Side-chain swaps in a minibinder against Paramecium programmed cell death protein 5

The starting design was a 79-residue minibinder that laid two helices against a largely helical surface of programmed cell death protein 5 from Paramecium. Nothing was measured at the bench: all structures and outcomes here are computed predictions.

The target, possibly one domain of the protein: MDQLDQKQLEQLKQQQAQKEQMEEIKKSILTQILTPEAKQRLANIKLVKPEKAELIEVQLCQWAKQGKITNQLSEDELIKLLEAAEGQKKQETKVTFQRRKLSSDDDDDI

The starting binder: SRIERALSRRLSIALRRYRAQNKAFQEAILEAVLRASRASGEERERLERRIEYLQERQQRMEDAFYDFAGKILMQILQQ

Structure prediction before any mutation:
Amino acid sequence: MDQLDQKQLEQLKQQQAQKEQMEEIKKSILTQILTPEAKQRLANIKLVKPEKAELIEVQLCQWAKQGKITNQLSEDELIKLLEAAEGQKKQETKVTFQRRKLSSDDDDDI
Amino acid sequence: SRIERALSRRLSIALRRYRAQNKAFQEAILEAVLRASRASGEERERLERRIEYLQERQQRMEDAFYDFAGKILMQILQQ
Repeated sequence: MDQLDQKQLEQLKQQQAQKEQMEEIKKSILTQILTPEAKQRLANIKLVKPEKAELIEVQLCQWAKQGKITNQLSEDELIKLLEAAEGQKKQETKVTFQRRKLSSDDDDDI
Repeated sequence: SRIERALSRRLSIALRRYRAQNKAFQEAILEAVLRASRASGEERERLERRIEYLQERQQRMEDAFYDFAGKILMQILQQ
């Protein structure tokens, strides 16, 4: 294994530093535009459903950069966005009994 | 509300499509990377250009999705 040339190693180091800088900028933006309650809620969702949390984080940062956020986003507003990202998961569906119909029909026809 | 549920449904469909498309791009890029690692000369250069093309298309698809999603979510917040 030849030593990575010094240029390749520095490029990898610079890429990592840039990624870390972008994460710090994102965190700073989110801290400014979320109330403390909303920030805590988003952090909790990120632990369980990181892909959904990332969708919302990216969207919030884009809105902040576009100047579309004039007031801090409340926890209730954040929950509204998170529910929208899940679609139908918050709606309770009635328990279906359709399984019972399937079982009983097969035996009686003989 | 009905409007919010309709917007949320559209977003859910778009999100599922985005995730499927993103996974398809990731798989195609991985396959091309593996082929490029075994190739040399002009074949390797063609595969490396294909990787770059797929990455650019993936980025454009992601940008289009977040533009659409942002419009839907903003409408939901303003209800």

On the binder's second helix, Phe65 and Tyr66 rested against the target's Leu55, while Leu73, Met74 and Leu77 gathered around the target's Trp63. From the first helix, Leu15 also met target Leu55, and Ser8 hydrogen-bonded to the backbone of target Ala84. Salt bridges joined binder Glu4 and Arg19 to target Lys80 and Glu51, respectively. Each round altered the baseline, meaning the best design so far, and swaps were kept only if they improved on it.

Round 1 tried Y66L and gave a poorer predicted binder. The binder's Tyr66 had lain against target Leu55 and Val58, with a backbone hydrogen bond to Gln59. With leucine, the binder could not be placed reliably. A shorter, branched side chain may have covered this patch less well than a flat ring.

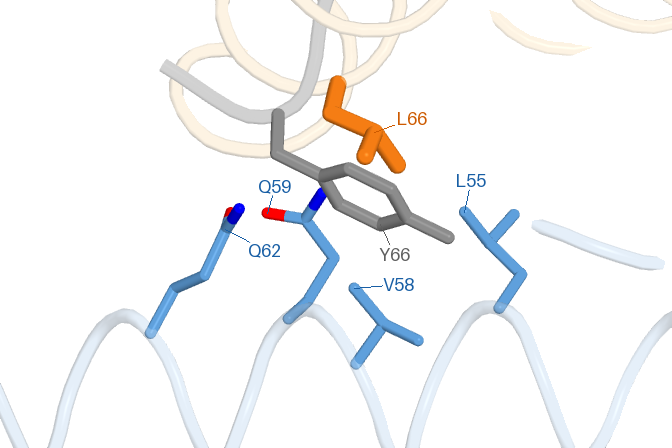
Y66L beside target Leu55, Val58, Gln59 and Gln62, with the old side chain in gray, the new one in orange and target residues in blue. Dashes in these pictures mark polar contacts in a single prediction; the text counts only contacts that most of the models share.

Round 2, G70N, produced a far poorer predicted binder. The binder's Gly70 had only grazed target Gln59 and Trp63, and the variant's position was uncertain. Glycine has no side chain, so slight contact need not mean spare room: asparagine probably crowded a place where the helices approached closely.

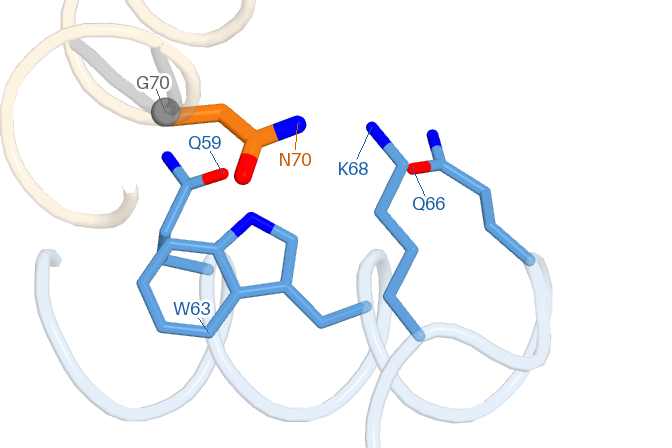
G70N laid onto the earlier design's pose, with target Gln59, Trp63, Gln66 and Lys68.

Round 3 combined R19E and M74L, and the pair made a poorer predicted binder. The first swap put a negative charge where arginine had paired with target Glu51, and the second changed a side chain touching target Trp63. Repulsion and altered fit were both plausible, but no dependable complex emerged, and neither swap was tested alone.

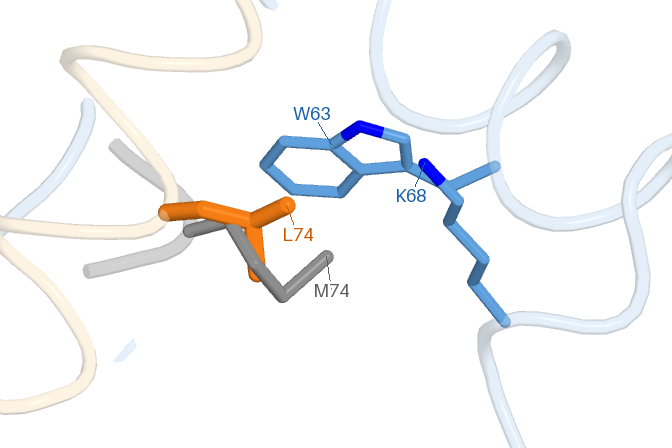
M74L with target Trp63 and Lys68.

In round 4, R19L yielded a better predicted binder and became the baseline. The salt bridge to target Glu51 gave way to simple contact between leucine and that same glutamate. Exposed salt bridges often contribute little because both charges must shed water, and leucine may have suited the nonpolar stem of the glutamate instead.

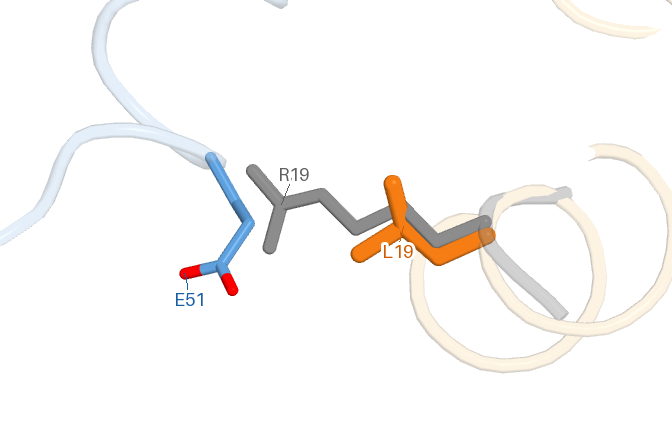
R19L beside target Glu51, with the old binder laid onto the new pose.

Round 5 introduced R35E, which left predicted binding about the same and was not kept. Neither residue made lasting contact with the target, which probably explains why even a charge reversal mattered so little.

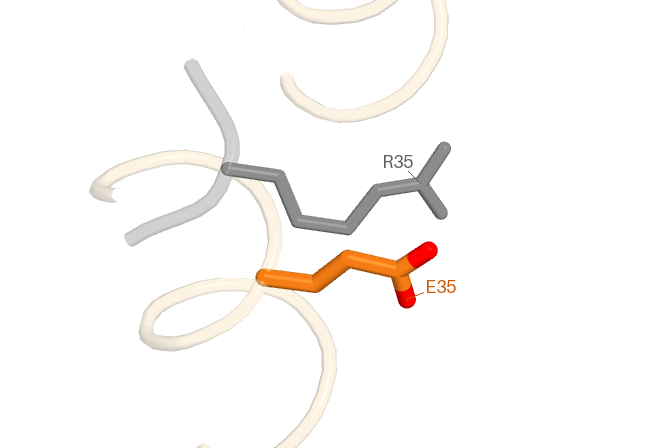
R35E, with no target residue near enough to draw.

With L15I in round 6, the design became a better predicted binder and the new baseline. Leucine had touched target Lys52 and Leu55, whereas isoleucine touched Leu55 and Ala85. Binder Leu11 also gained contact with target Ala84, and binder Tyr66 settled against target Gln59 as binder Leu73 left it. Isoleucine branches closer to the backbone, a shape that seemed to fit between the two target stretches carrying Leu55 and Ala85.

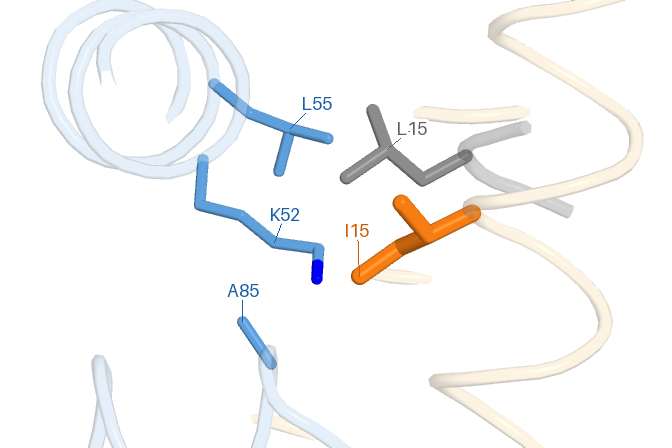
L15I among target Lys52, Leu55 and Ala85.

Round 7 applied Y66L to this baseline, and the result was a far poorer predicted binder. Tyrosine had spanned target Leu55, Val58, Gln59 and Gln62. Leucine still reached Val58 and Gln62 and made a backbone hydrogen bond to Gln59, but it lost Leu55, suggesting that the breadth of the ring mattered.

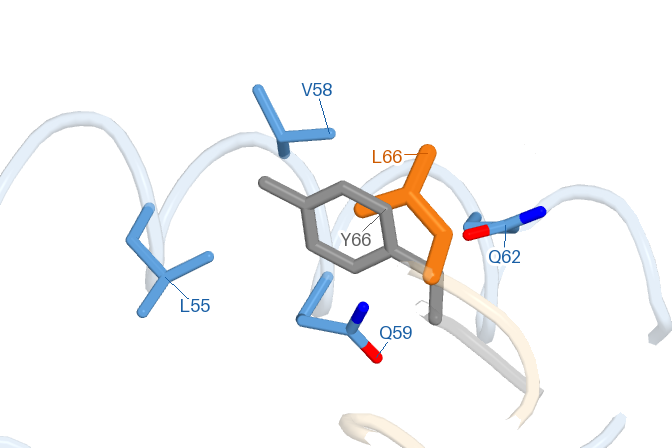
Y66L with target Leu55, Val58, Gln59 and Gln62.

Round 8 tested L77Y, a much poorer predicted binder. The binder's Leu77 had nestled among target Trp63, Glu77 and Leu81. The variant had no trustworthy placement, but a long, rigid ring with a polar tip was probably too much for this mostly hydrophobic site.

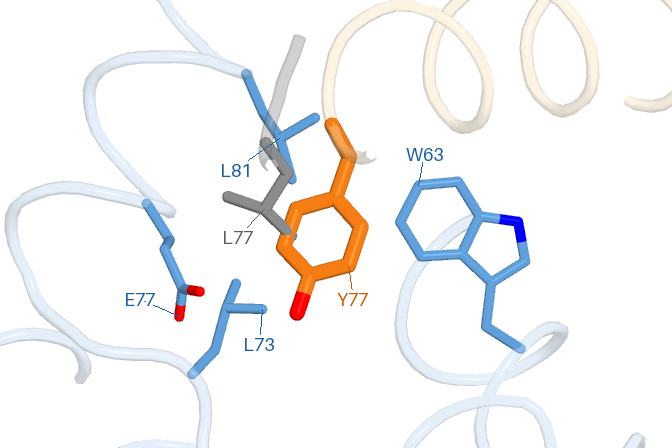
L77Y near the target's Trp63, Leu73, Glu77 and Leu81.

In round 9, G70S made the design a far poorer predicted binder. In the baseline, the backbone of binder Gly70 hydrogen-bonded to target Gln59, while with serine the arrangement of the chains was uncertain. Taken with the asparagine result, this suggested that even a small side chain obstructed their approach.

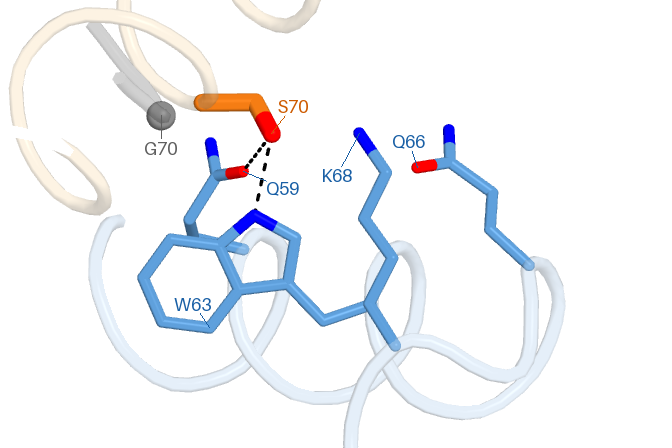
G70S with target Gln59, Trp63, Gln66 and Lys68.

The swap in round 10 was L77I, and it gave a much poorer predicted binder. No reliable complex remained to compare with leucine's contacts to target Trp63, Glu77 and Leu81. Since the two side chains are equal in size and similarly hydrophobic, shape or isoleucine's weaker preference for helices was the likely cause. The same exchange had helped at binder position 15, so its value depended on the site.

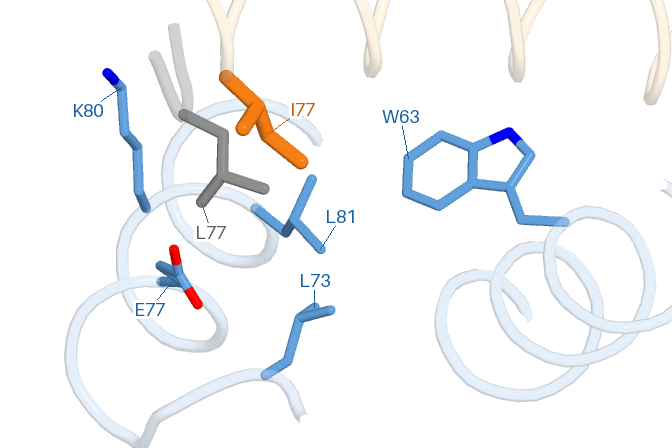
L77I among the target's Trp63, Leu73, Glu77, Lys80 and Leu81.

Round 11 paired R38N with Y66W and produced a far poorer predicted binder, whose position on the target was unclear. Binder Arg38 had made no persistent contact, whereas Tyr66 had covered target Leu55, Val58, Gln59 and Gln62. Tryptophan's bulk was the more obvious suspect, but asparagine can weaken a helix, and the two effects could not be separated.

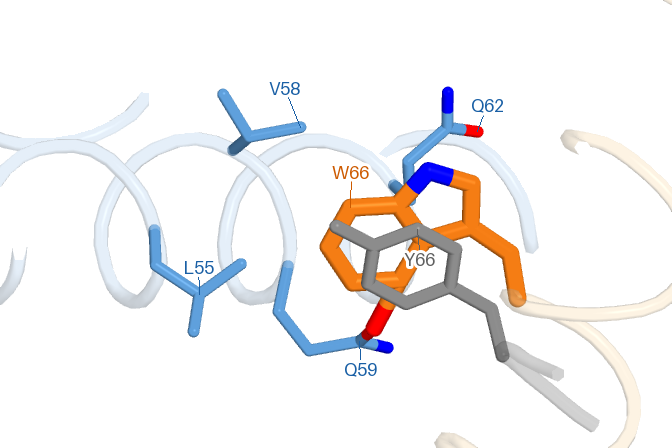
Y66W beside target Leu55, Val58, Gln59 and Gln62.

After Q79N in round 12, the design was about as good a predicted binder as the baseline, which stayed in place. Both amides merely brushed target Lys80 from the binder's tail, so shortening the side chain apparently changed little.

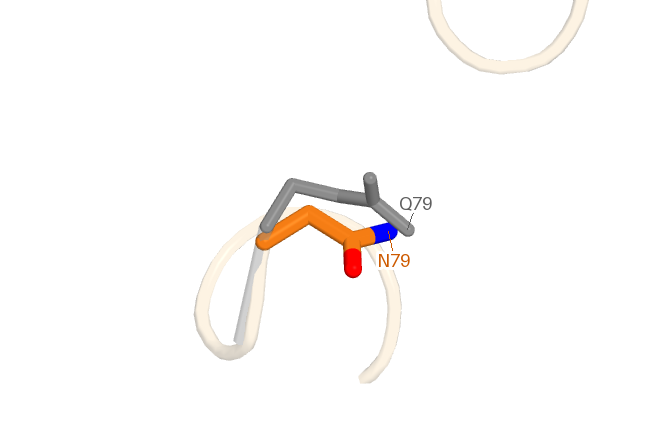
Q79N, with no target residue within drawing distance.

Round 13 brought I15M and a far poorer predicted binder. Methionine kept target Leu55 and reached Glu51 and Lys52, but gave up Ala85. Elsewhere, target Gln59 gained a backbone hydrogen bond with binder Tyr66 and contact with binder Leu73. These additions did not compensate. Of the three residues tried here, only isoleucine linked Leu55 to Ala85, which may have been its advantage.

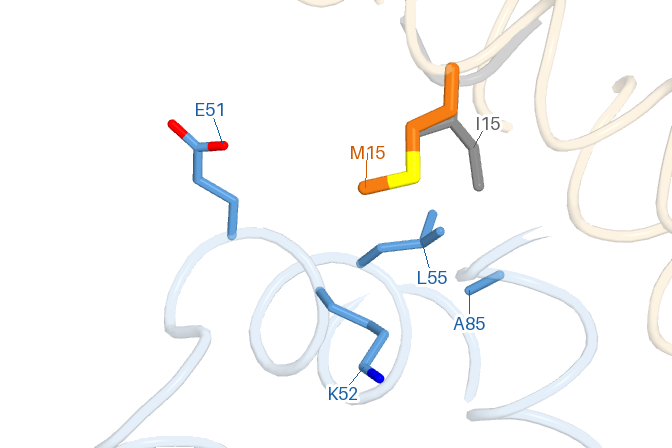
I15M with target Glu51, Lys52, Leu55 and Ala85.

Round 14 made S12Q and L73M together, giving a better predicted binder, and both entered the baseline. Binder Ser12 had only skimmed target Ala85, Glu86 and Gly87, whereas the longer glutamine lay against Glu86 and Gly87. Binder Met73 retained leucine's contacts with target Trp63 and Leu81 and added Ile56 and Gln59, while binder Leu11 gained target Ala85. Extra reach could have helped at either position, so the credit belonged to the pair.

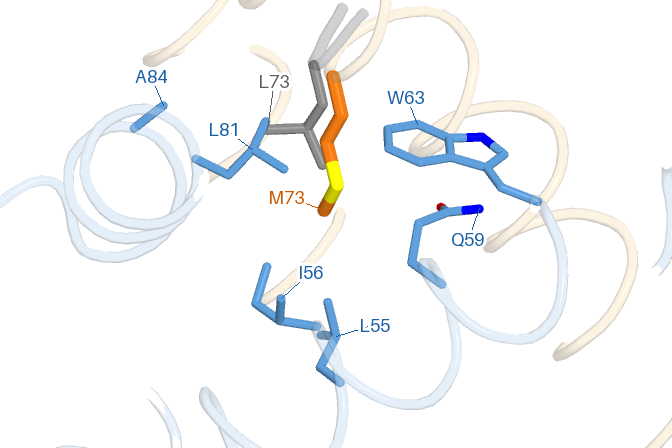
L73M among target Leu55, Ile56, Gln59, Trp63, Leu81 and Ala84.

In round 15, S8A gave a comparable predicted binder and was not carried forward. Alanine still touched target Ala84 but lacked the hydroxyl that had bonded to its backbone. Binder Gln12 took up a hydrogen bond to that backbone while losing contact with target Glu86, perhaps standing in for the serine.

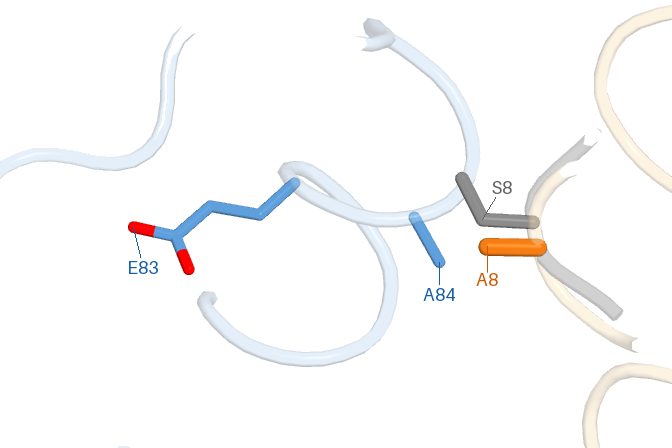
S8A beside target Glu83 and Ala84.

Round 16 returned to Y66L, which made a poorer predicted binder than the updated baseline. Leucine held target Val58 and Gln59, with a backbone hydrogen bond to the latter, but lost Leu55 and Gln62. Binder Phe65 also left target Leu55, and binder Gly70 lost its bond to target Gln59, so the ring may have helped to seat its neighbors.

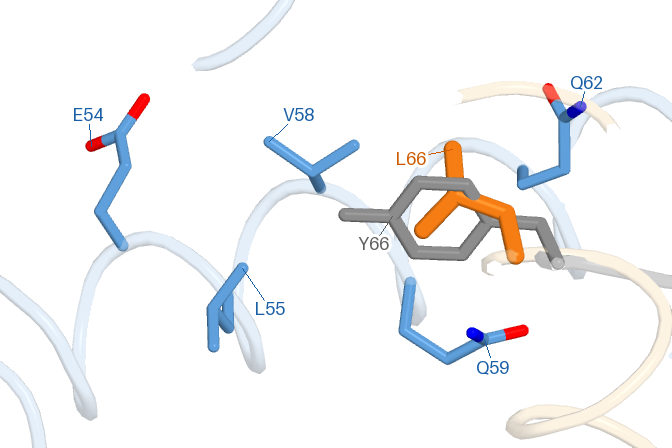
Y66L with target Glu54, Leu55, Val58, Gln59 and Gln62.

Round 17 tried K23R, leaving predicted binding essentially level and the baseline unchanged. Lysine had made no sustained contact, while arginine formed a salt bridge with target Glu51. Binder Gln12 gained contact with target Ala85 and a hydrogen bond to the backbone of Ala84, as binder Ser8 lost its own. As in round 4, charge pairing with Glu51 appeared to be worth little.

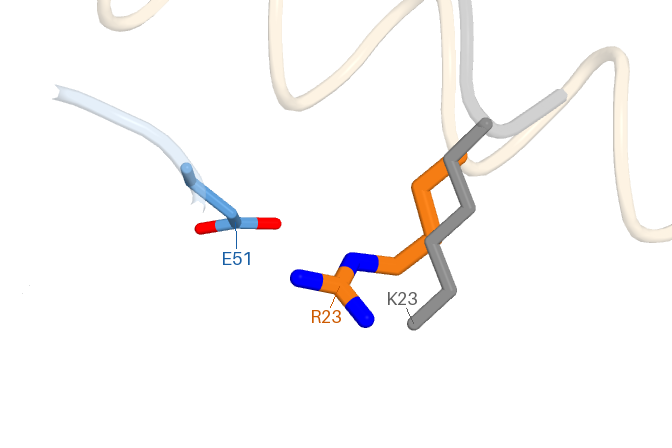
K23R beside target Glu51.

The best design overall came from round 14. It carried S12Q, L15I, R19L and L73M, and was a far better predicted binder than the start, with a confidently modelled interface.

Its sequence: SRIERALSRRLQIAIRRYLAQNKAFQEAILEAVLRASRASGEERERLERRIEYLQERQQRMEDAFYDFAGKIMMQILQQ

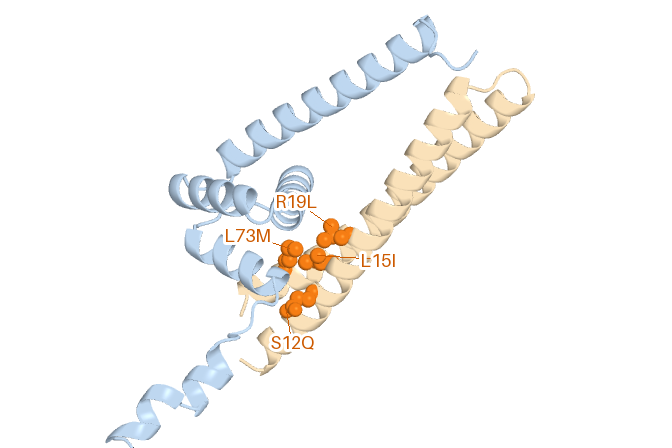
The whole final complex, with the target in pale blue, the binder in pale orange and the side chains changed from the start as orange spheres.

Against this target, the predictions favored closely fitted, mostly hydrophobic side chains around its Leu55 and Trp63. On the binder's second helix, that meant a tyrosine ring at 66 across target Leu55, Val58, Gln59 and Gln62, glycine at 70 beside target Gln59, and leucine at 77 against target Trp63 and Leu81. On the first helix, they favored isoleucine at 15 between target Leu55 and Ala85, and leucine over arginine at 19. The longer binder residues Gln12 and Met73 were favored as a pair. Binder Glu4 and Arg44 formed salt bridges with target Lys80 and Asp5, though their value went untested.

The predictions argued against leucine at binder position 66, even a small side chain at 70, tyrosine or isoleucine at 77, and methionine at 15. They were largely indifferent to the swaps at 8, 23, 35 and 79. Overall, they favored the shape of the central side chains over an extra salt bridge at the edge.